A nanobody against a HigA family antidote protein

The surface covered by the binder is largely helical, bordered by loops and a short stretch of strand, and it mixes hydrophobic side chains with charged and polar ones. It belongs to a bacterial addiction module antidote protein of the HigA family. The binder is a nanobody (VHH) of 125 residues.

Target sequence: MPGKSKSRTTTSRGVVRRLPKKRPPTHPGEMLLEEFLQPMGISQSAFAQRLGVSYPRLNEIVNGHRSVTPDTALRLAQVLGMSADFWLGLQQDWDLWQAMHGDGAEEISRLEPIVHGGT

Starting nanobody: QVQLVESGGGVVQPGRSLRLSCAASGSISSFPVIGWYRQAPGKQRELVASILVAKNIINYADSVKGRFTISRDNSKNTMYLQMNSLKPEDTAVYYCYAIKGVKDSSGRPVIYRYWGQGTQVTVSS

Backbone model:
């Protein structure tokens, strides 16, 4: 029977501590590969040509080793029809997750907020 | 919420044709990707054909190239799959498929995948 599937990426506006902690968000390269290239049967080589970027640049993005820059996000928006804001939002979520779970995360969590009015 | 409803499936002899339709409750032109998948018994769901809507780029699985044609009619919010020269290995449940990027209630970018309920195509002598 047909199943309902949902692909998700997440970002938490204004509150870093409220970001999901159990699973990393989807890297924009993973989103590109799994939701566009693979389902549509488009090779990375062919897609790099359509984007006007080198194959290594695209491959590194797809493998999660290179960030989606504004230039790449604009190219993706033009070719795929998903806004540049969508792609940059995925990258932002990924970067925040990495920082929250990286070497400096414990030090950051101990920083004291500036007192908010009324406390 | 997007609803996708397939029709046009049935039982046909090898070499015959069928046309599948997928009616959408929203504007079909607003989806970045639309297409058809199929799932044969005991197999994983596989791509049949897709349209990258912004550039009207169409892609077909190798097993159907030259026999199947995907198309759309934006005025009817309907996508079609014309299936010619059908073979027994084309027997499957066929699903229409669309994706949409949205922001959820928290402003997060998410992809929603929409699937129809499926329509059975059986090719047998």
């Amino acid at each position: 029977m047909p199943g309902k599937s949902k692909s998700r990426t997440t970002t938490s506006r204004g509150v870093v501590r409220r970001l999901p902690k159990k699973r990393p968000p989807t890297h924009p390269g993973e989103m590109l590969l799994e939701e566009f290239l693979q389902p549509m049967g488009i090779s990375q080589s062919a897609f790099a040509q359509r984007l006007g970027v080198s194959y290594p640049r695209l491959n590194e993005i797809v493998n999660g080793h290179r960030s989606v820059t504004p230039d790449t996000a604009l190219r993706l928006a033009q070719v795929l029809g998903m806004s540049a804001d969508f792609w940059l939002g995925l990258q932002q979520d990924w970067d925040l997750w990495q920082a929250m779970h990286g070497d400096g995360a414990e030090e950051i969590s101990r920083l004291e907020p500036i007192v908010h009015g009324g406390t | 919420q997007v609803q996708l409803v397939e029709s046009g499936g049935g039982v046909v002899q090898p070499g015959r044709s069928l046309r599948l339709s997928c009616a959408a409750s929203g504007s079909i032109s607003s989806f970045p990707v639309i297409g058809w998948y199929r799932q044969a018994p005991g197999k994983q769901r596989e791509l049949v054909a897709s349209i990258l809507v912004a550039k009207n780029i169409i892609n077909y699985a190798d097993s159907v190239k030259g026999r199947f044609t995907i198309s759309r009619d934006n005025s009817k919010n309907t996508m079609y799959l014309q299936m010619n020269s059908l073979k027994p290995e084309d027997t499957a449940v066929y699903y229409c498929y669309a994706i949409k990027g949205v922001k959820d209630s928290s402003g997060r970018p998410v992809i929603y995948r929409y699937w129809g309920q499926g329509t059975q195509v059986t090719v047998s002598s």

All structures here are predicted, and every verdict on binding is computed from them rather than measured. Residues are numbered sequentially along each chain, not by an antibody scheme. Each candidate carries replacements in the binder and is compared with the best design so far. At first this is the starting nanobody, which has no reliable modelled placement on the target.

(1) When Y97F + K103N is introduced into CDR3, predicted binding is left essentially unchanged. F97, lacking the tyrosine hydroxyl, rests on target P39, while N103 only grazes target S83, D85 and F86. With no dependable earlier pose, neither contact can be called a gain, and the starting design is retained.

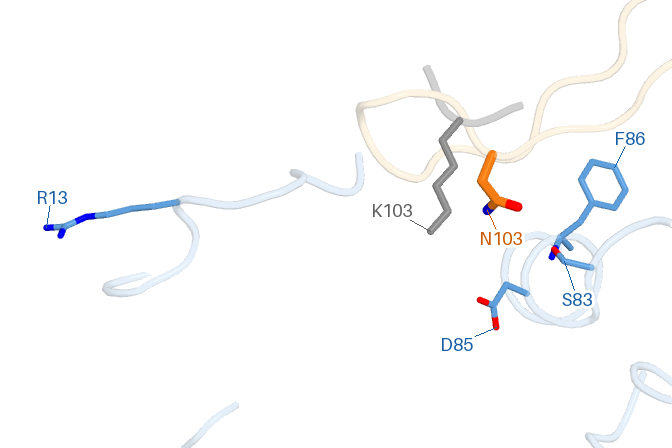
Replacement K103N near target R13, S83, D85 and F86, with the old side chain in gray, the new one in orange and target residues in blue. These views use one predicted model apiece and draw its polar contacts as dashes; the text counts only contacts that most of the models share.

(2) With S106K + R113I in place in CDR3, binding is predicted to be weaker than for the best design so far. The pair moves a positive charge along the loop and adds a hydrophobic side chain. Neither design docks convincingly, so contacts cannot explain the decline, and the pair is dropped.

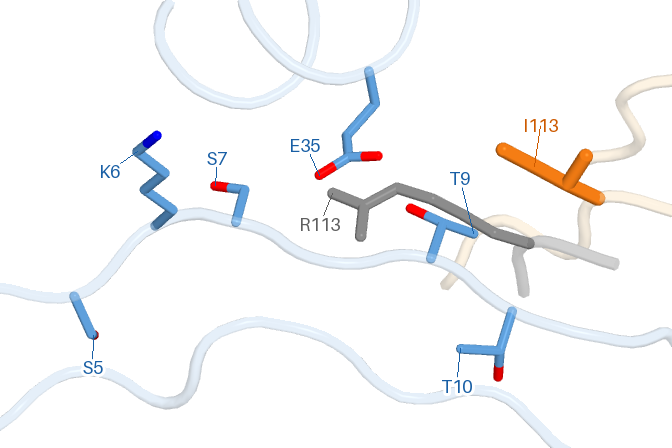
Replacement R113I with target S7, T9, T10 and E35.

(3) Following I99N + S106D, both in CDR3, predicted binding is greatly enhanced. A credible pose emerges, in which N99 hydrogen-bonds to the backbone of target E35, as an isoleucine side chain could not. D106 brushes target R18, whose charge complements its own. The hydrogen bond is the more evident explanation, although the two replacements are not tested separately. Both are carried forward.

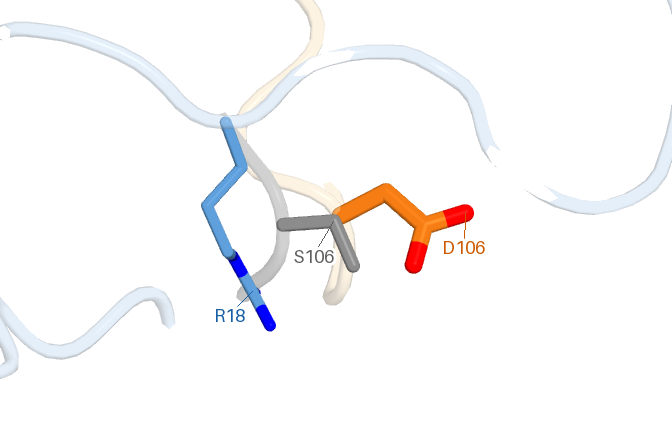
Replacement S106D beside target R18, with the old binder laid onto the new pose.

(4) Bearing R108L + Y112D in CDR3, the binder is expected to bind less strongly. R108 packs on target P25 and hydrogen-bonds to the backbone of target R23, despite their like charges. Leucine gives up both contacts and lies against target D93, while D112 loses the tyrosine's faint touch on target S5. Elsewhere, binder Y97 gains target P39, but binder K55 leaves target L80. The losses seem to outweigh any relief of charge repulsion, and neither replacement is kept.

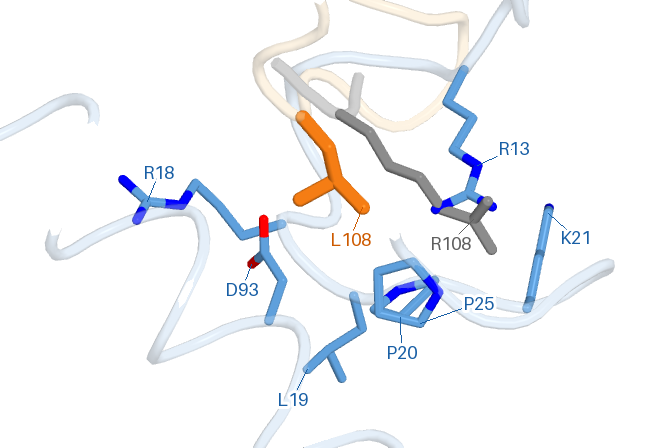
Replacement R108L among target R18, K21, P25 and D93.

(5) As far as predicted binding goes, K55L + Y112A is detrimental. In CDR2, K55 lays its aliphatic stem on target V79 and L80 and hydrogen-bonds to the backbone of target Q78. Leucine, with no donor on its side chain, retains only V79. A112 in CDR3 makes no lasting contact, and as the pose shifts binder L52 leaves target F36. The candidate is set aside, with the suggestion that hydrophobicity alone does not suffice at position 55.

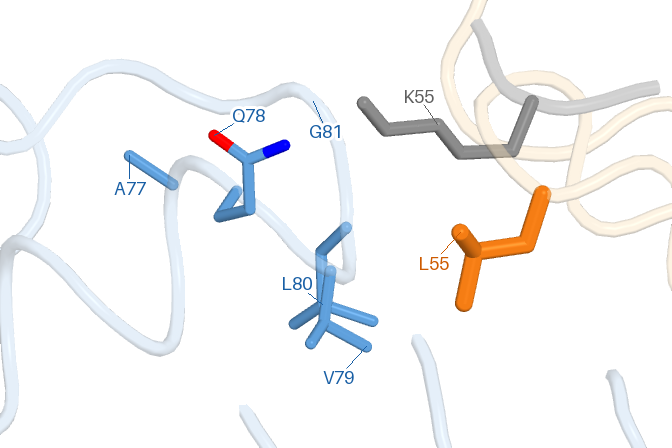
Replacement K55L against target Q78, V79 and L80.

(6) In this model, S105E + P109R in CDR3 appears to leave the binder better at binding the target. P109 packs on target F86 and L90, whereas arginine packs on F86 and G89 in a shifted pose that costs binder V33 its contact with target M40. Position 105 has no stable contact before or after. Arginine offers more reach and a charge near acidic target residues, but the contacts do not clearly account for the gain. This becomes the best design so far.

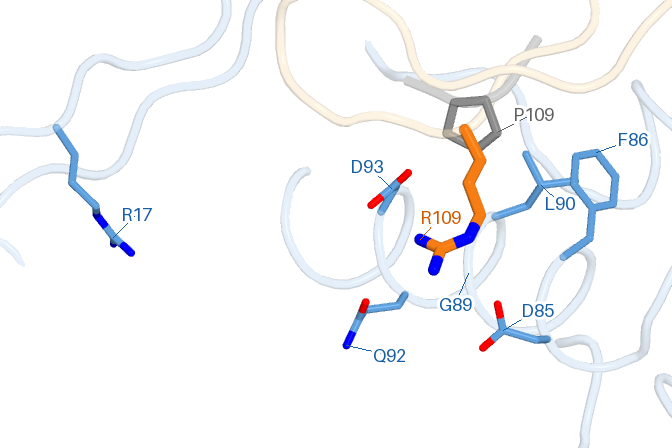
Replacement P109R with target F86, G89, L90 and D93.

(7) When V33I + G101P + R108I is introduced, predicted binding is improved. In CDR3, P101 packs on target M82 and F86, where glycine made no steady contact, and its ring may also stiffen the loop. I108 keeps the arginine's packing on target P25 and D93 while releasing R8 and T10. In CDR1, I33 keeps target P39 but not F36. The pose adjusts, and binder R109 gains a hydrogen bond to the backbone of target G89. All three replacements are adopted, with no way to apportion the credit.

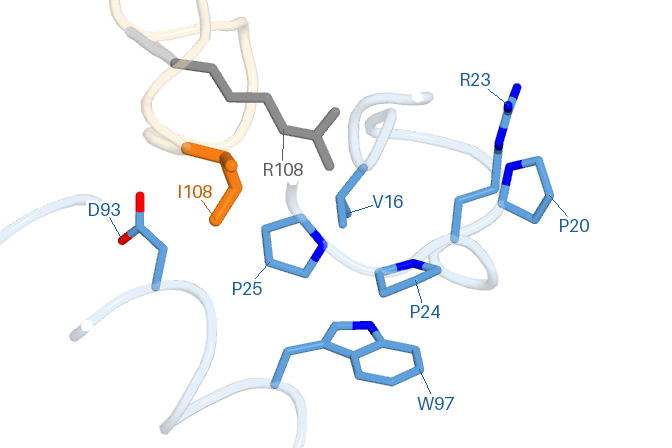
Replacement R108I near target R23, P24, P25 and D93.

(8) With A54L + R109G in place, modelled binding is much weaker. L54 in CDR2 packs on target G81 just as alanine does. In CDR3, R109 has by now a hydrogen bond to the target G89 backbone, packing on G89 and L90, and both a salt bridge and a backbone hydrogen bond with D93. Glycine leaves only glancing contacts, and in the altered pose binder I108 and I111 lose target D93 and F36, respectively. Removal of the arginine is the likelier cause, and the pair is discarded.

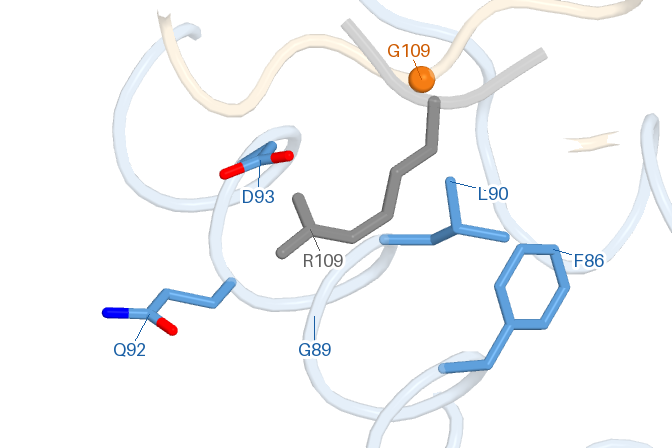
Replacement R109G facing target G89, L90 and D93.

(9) Following L52F + D106E + R113Y, predicted binding is sharply reduced. F52 in CDR2 meets the same target residues as leucine, F36, M40 and L80, but the pose moves: binder P32 loses target F36, and binder I33 and S50 lose target P39. The ring may be too bulky for this site. In CDR3, E106 scarcely reaches target K21, on which aspartate packs. Y113 gains target S7 but trades a salt bridge with target E35 for a hydrogen bond. None of the three is retained.

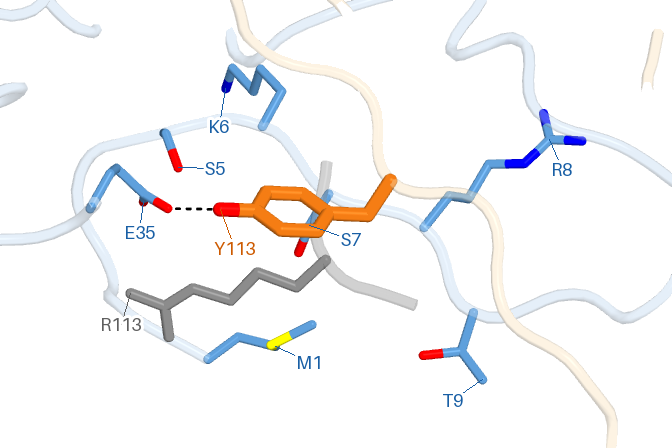
Replacement R113Y with target S7, R8, T9 and E35.

(10) Bearing Y97E + R113I in CDR3, the binder is predicted to bind far less strongly. Isoleucine cannot form the arginine's salt bridge and merely skims target E35. E97 loses the tyrosine's light contact with that same glutamate and may be repelled by it. The pose shifts, breaking the bond from binder N99 to the E35 backbone and the packing of binder K55 on target V79 and I111 on target F36. The pair is rejected, consistent with E35 preferring a positive partner at 113.

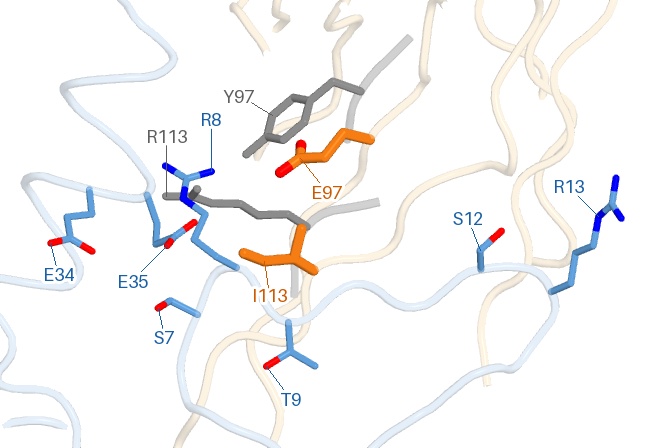
Replacements R113I and Y97E near target T9, R13, E34 and E35.

(11) For predicted binding, Y97K + P101A in CDR3 is detrimental. K97 makes no steady contact, although its charge could complement target E35. A101 still touches target F86 but no longer M82, suggesting that the proline ring fills this hydrophobic spot better. In the shifted pose, binder I33 and I57 gain target M40, while binder R109 loses its bond to the target G89 backbone. The best design so far stands.

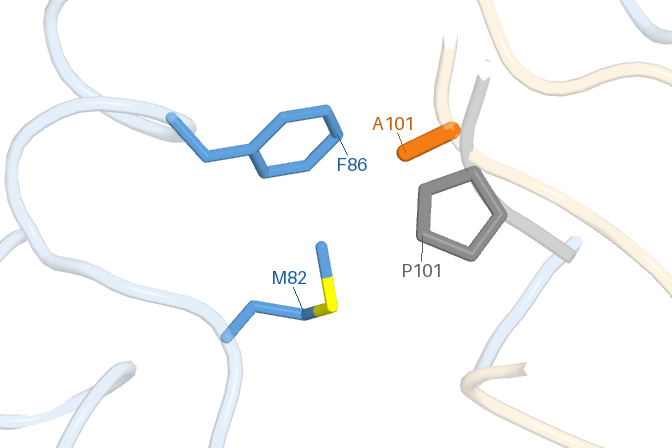
Replacement P101A against target M82 and F86.

(12) In this model, L52Y + N99Y + Y112N appears to leave the binder much worse at binding the target. Y52 in CDR2 keeps target F36 and M40 but loses L80. In CDR3, N99 hydrogen-bonds to target E35 twice, once through the backbone, whereas tyrosine hardly touches it. N112 gives up only a slight contact with target T9. As with F52, the pose moves and binder P32, I33 and S50 lose their hold on target F36 and P39, which again hints at crowding. The candidate is dropped.

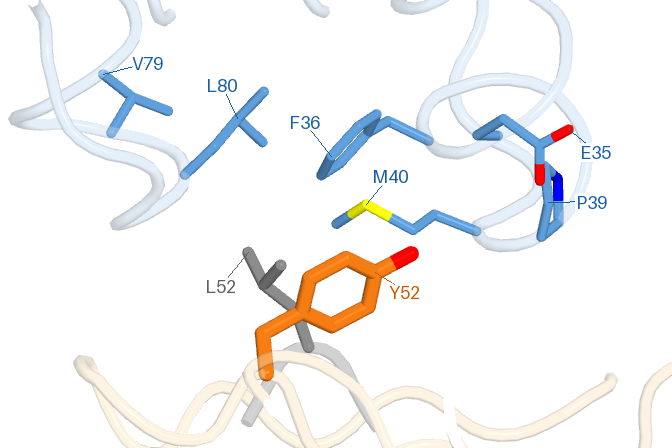
Replacement L52Y among target F36, P39, M40 and L80.

(13) When K55E + N99Y is introduced, predicted binding is greatly weakened. E55 in CDR2 forms a salt bridge with target R50 and keeps V79, but loses L80 and the bond to the Q78 backbone. Y99 in CDR3 makes one hydrogen bond to target E35 and misses the backbone one. The binder resettles, gaining hydrophobic contacts with target M40, I42 and L80, while its I33, L47 and S50 all leave target P39. The new contacts apparently do not compensate, and neither replacement is kept.

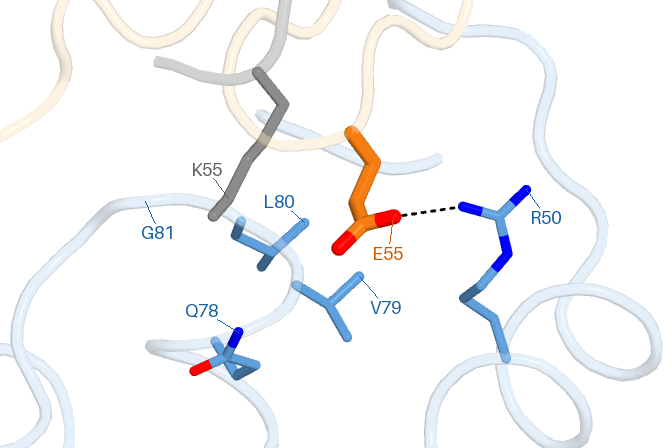
Replacement K55E with target R50, Q78, V79 and L80.

(14) With D104Q + D106E in place in CDR3, computed binding is weaker. Q104 finds packing on target L19, where aspartate has no stable partner, but E106 loses target K21. The pose shifts, and binder N99 loses one bond to target E35, while binder I108 and I111 leave target P25 and F36, respectively. Since charge is conserved at 106, side-chain length may matter there. The pair is not carried forward.

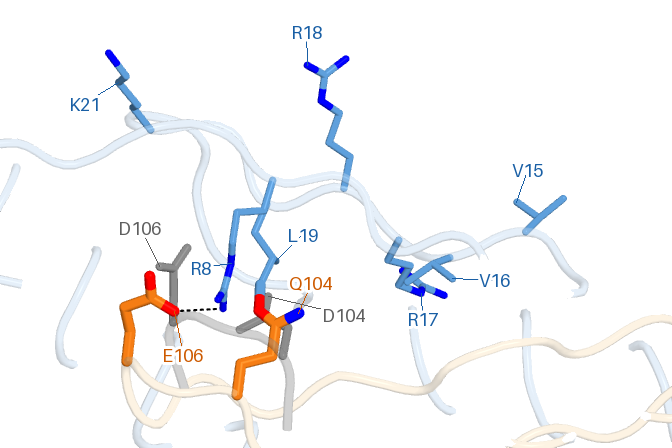
Replacements D106E and D104Q near target R18, L19 and K21.

(15) Following P32A + P101Q + Y114R, predicted binding is markedly reduced. P32 in CDR1 and P101 in CDR3 both pack on target M82, and both replacements lose it, keeping only F36 and F86, respectively. Position 114 in CDR3 has no lasting contact in either form. As the pose changes, binder I111 also leaves target F36 and F86. Poorer cover of this hydrophobic patch plausibly explains the decline, and the candidate is discarded.

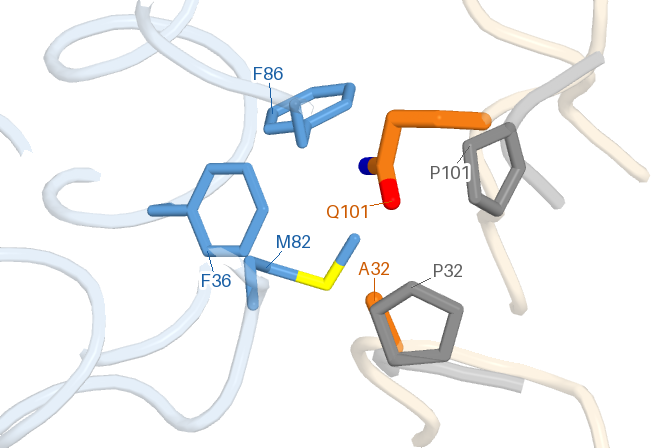
Replacements P101Q and P32A over target F36, M82 and F86.

(16) Bearing L52F + N99P + R109Y, the binder is expected to bind far less strongly. No trustworthy pose remains, so the causes can only be inferred. Phenylalanine enlarges the CDR2 residue that sits on target F36, M40 and L80. In CDR3, proline lacks the amide that bonds to target E35, and tyrosine lacks the charge that pairs with target D93. None is adopted.

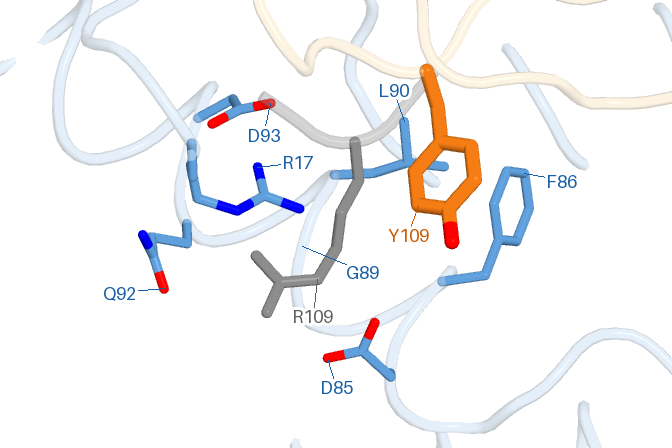
Replacement R109Y with target F86, G89, L90 and D93.

(17) As far as predicted binding goes, K55A + E105S is strongly detrimental. A55 in CDR2 just grazes target V79, losing L80 and the Q78 hydrogen bond, as leucine and glutamate also do. S105 in CDR3 lacks the backbone hydrogen bond that E105 makes to target R18 in the best design so far. Binder I33 slips from target P39 to M40, N99 loses one bond to target E35, and R109 leaves target L90. This pair is also rejected.

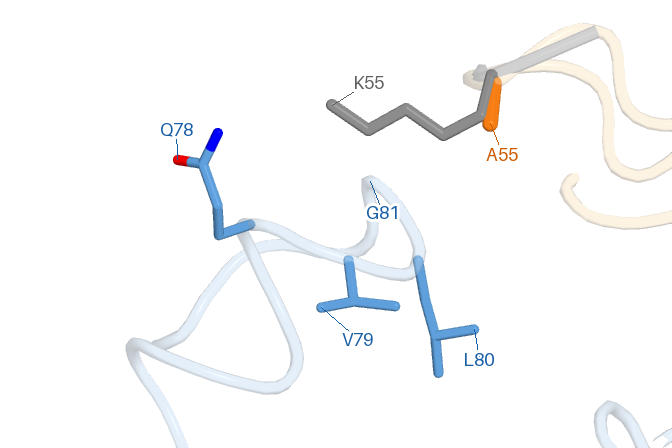
Replacement K55A beside target Q78, V79 and L80.

The best design overall is candidate 7, which carries V33I + I99N + G101P + S105E + S106D + R108I + P109R. It has a confidently modelled interface and is predicted to bind far better than the starting nanobody.

Final sequence: QVQLVESGGGVVQPGRSLRLSCAASGSISSFPIIGWYRQAPGKQRELVASILVAKNIINYADSVKGRFTISRDNSKNTMYLQMNSLKPEDTAVYYCYANKPVKDEDGIRVIYRYWGQGTQVTVSS

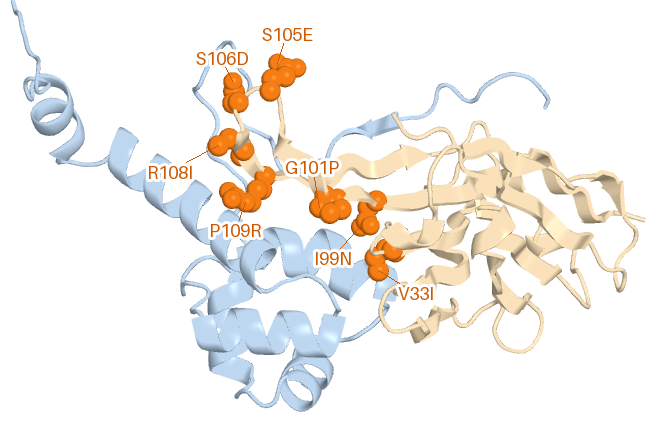
The final complex, with the target in pale blue, the binder in pale orange and the side chains that differ from the start as orange spheres.

The predictions favor compact hydrophobic side chains over the nonpolar centre of this surface, although no replacement is tested alone and each preference is therefore an inference. Binder L52 covers target F36, M40 and L80, prolines at 32 and 101 share target M82, and I111 lies across target M31, E35, F36 and F86. Binder I33 and framework L47 pack on target P39, whose backbone is hydrogen-bonded by binder S50 and N59, and binder I108 rests on target P25.

Around that centre, the predictions favor polar side chains of suitable reach and charge: asparagine at 99 and arginine at 113 for target E35, arginine at 109 for target G89 and D93, and lysine at 55 for the target Q78 backbone and the adjoining V79 and L80. Support is thinner for aspartate at 106 beside target K21 and glutamate at 105 beside target R18. The changes to avoid, on these models, are aromatic rings at 52, tyrosine or proline at 99, loss of the prolines at 32 and 101, and removal of the long basic side chains at 55, 109 and 113.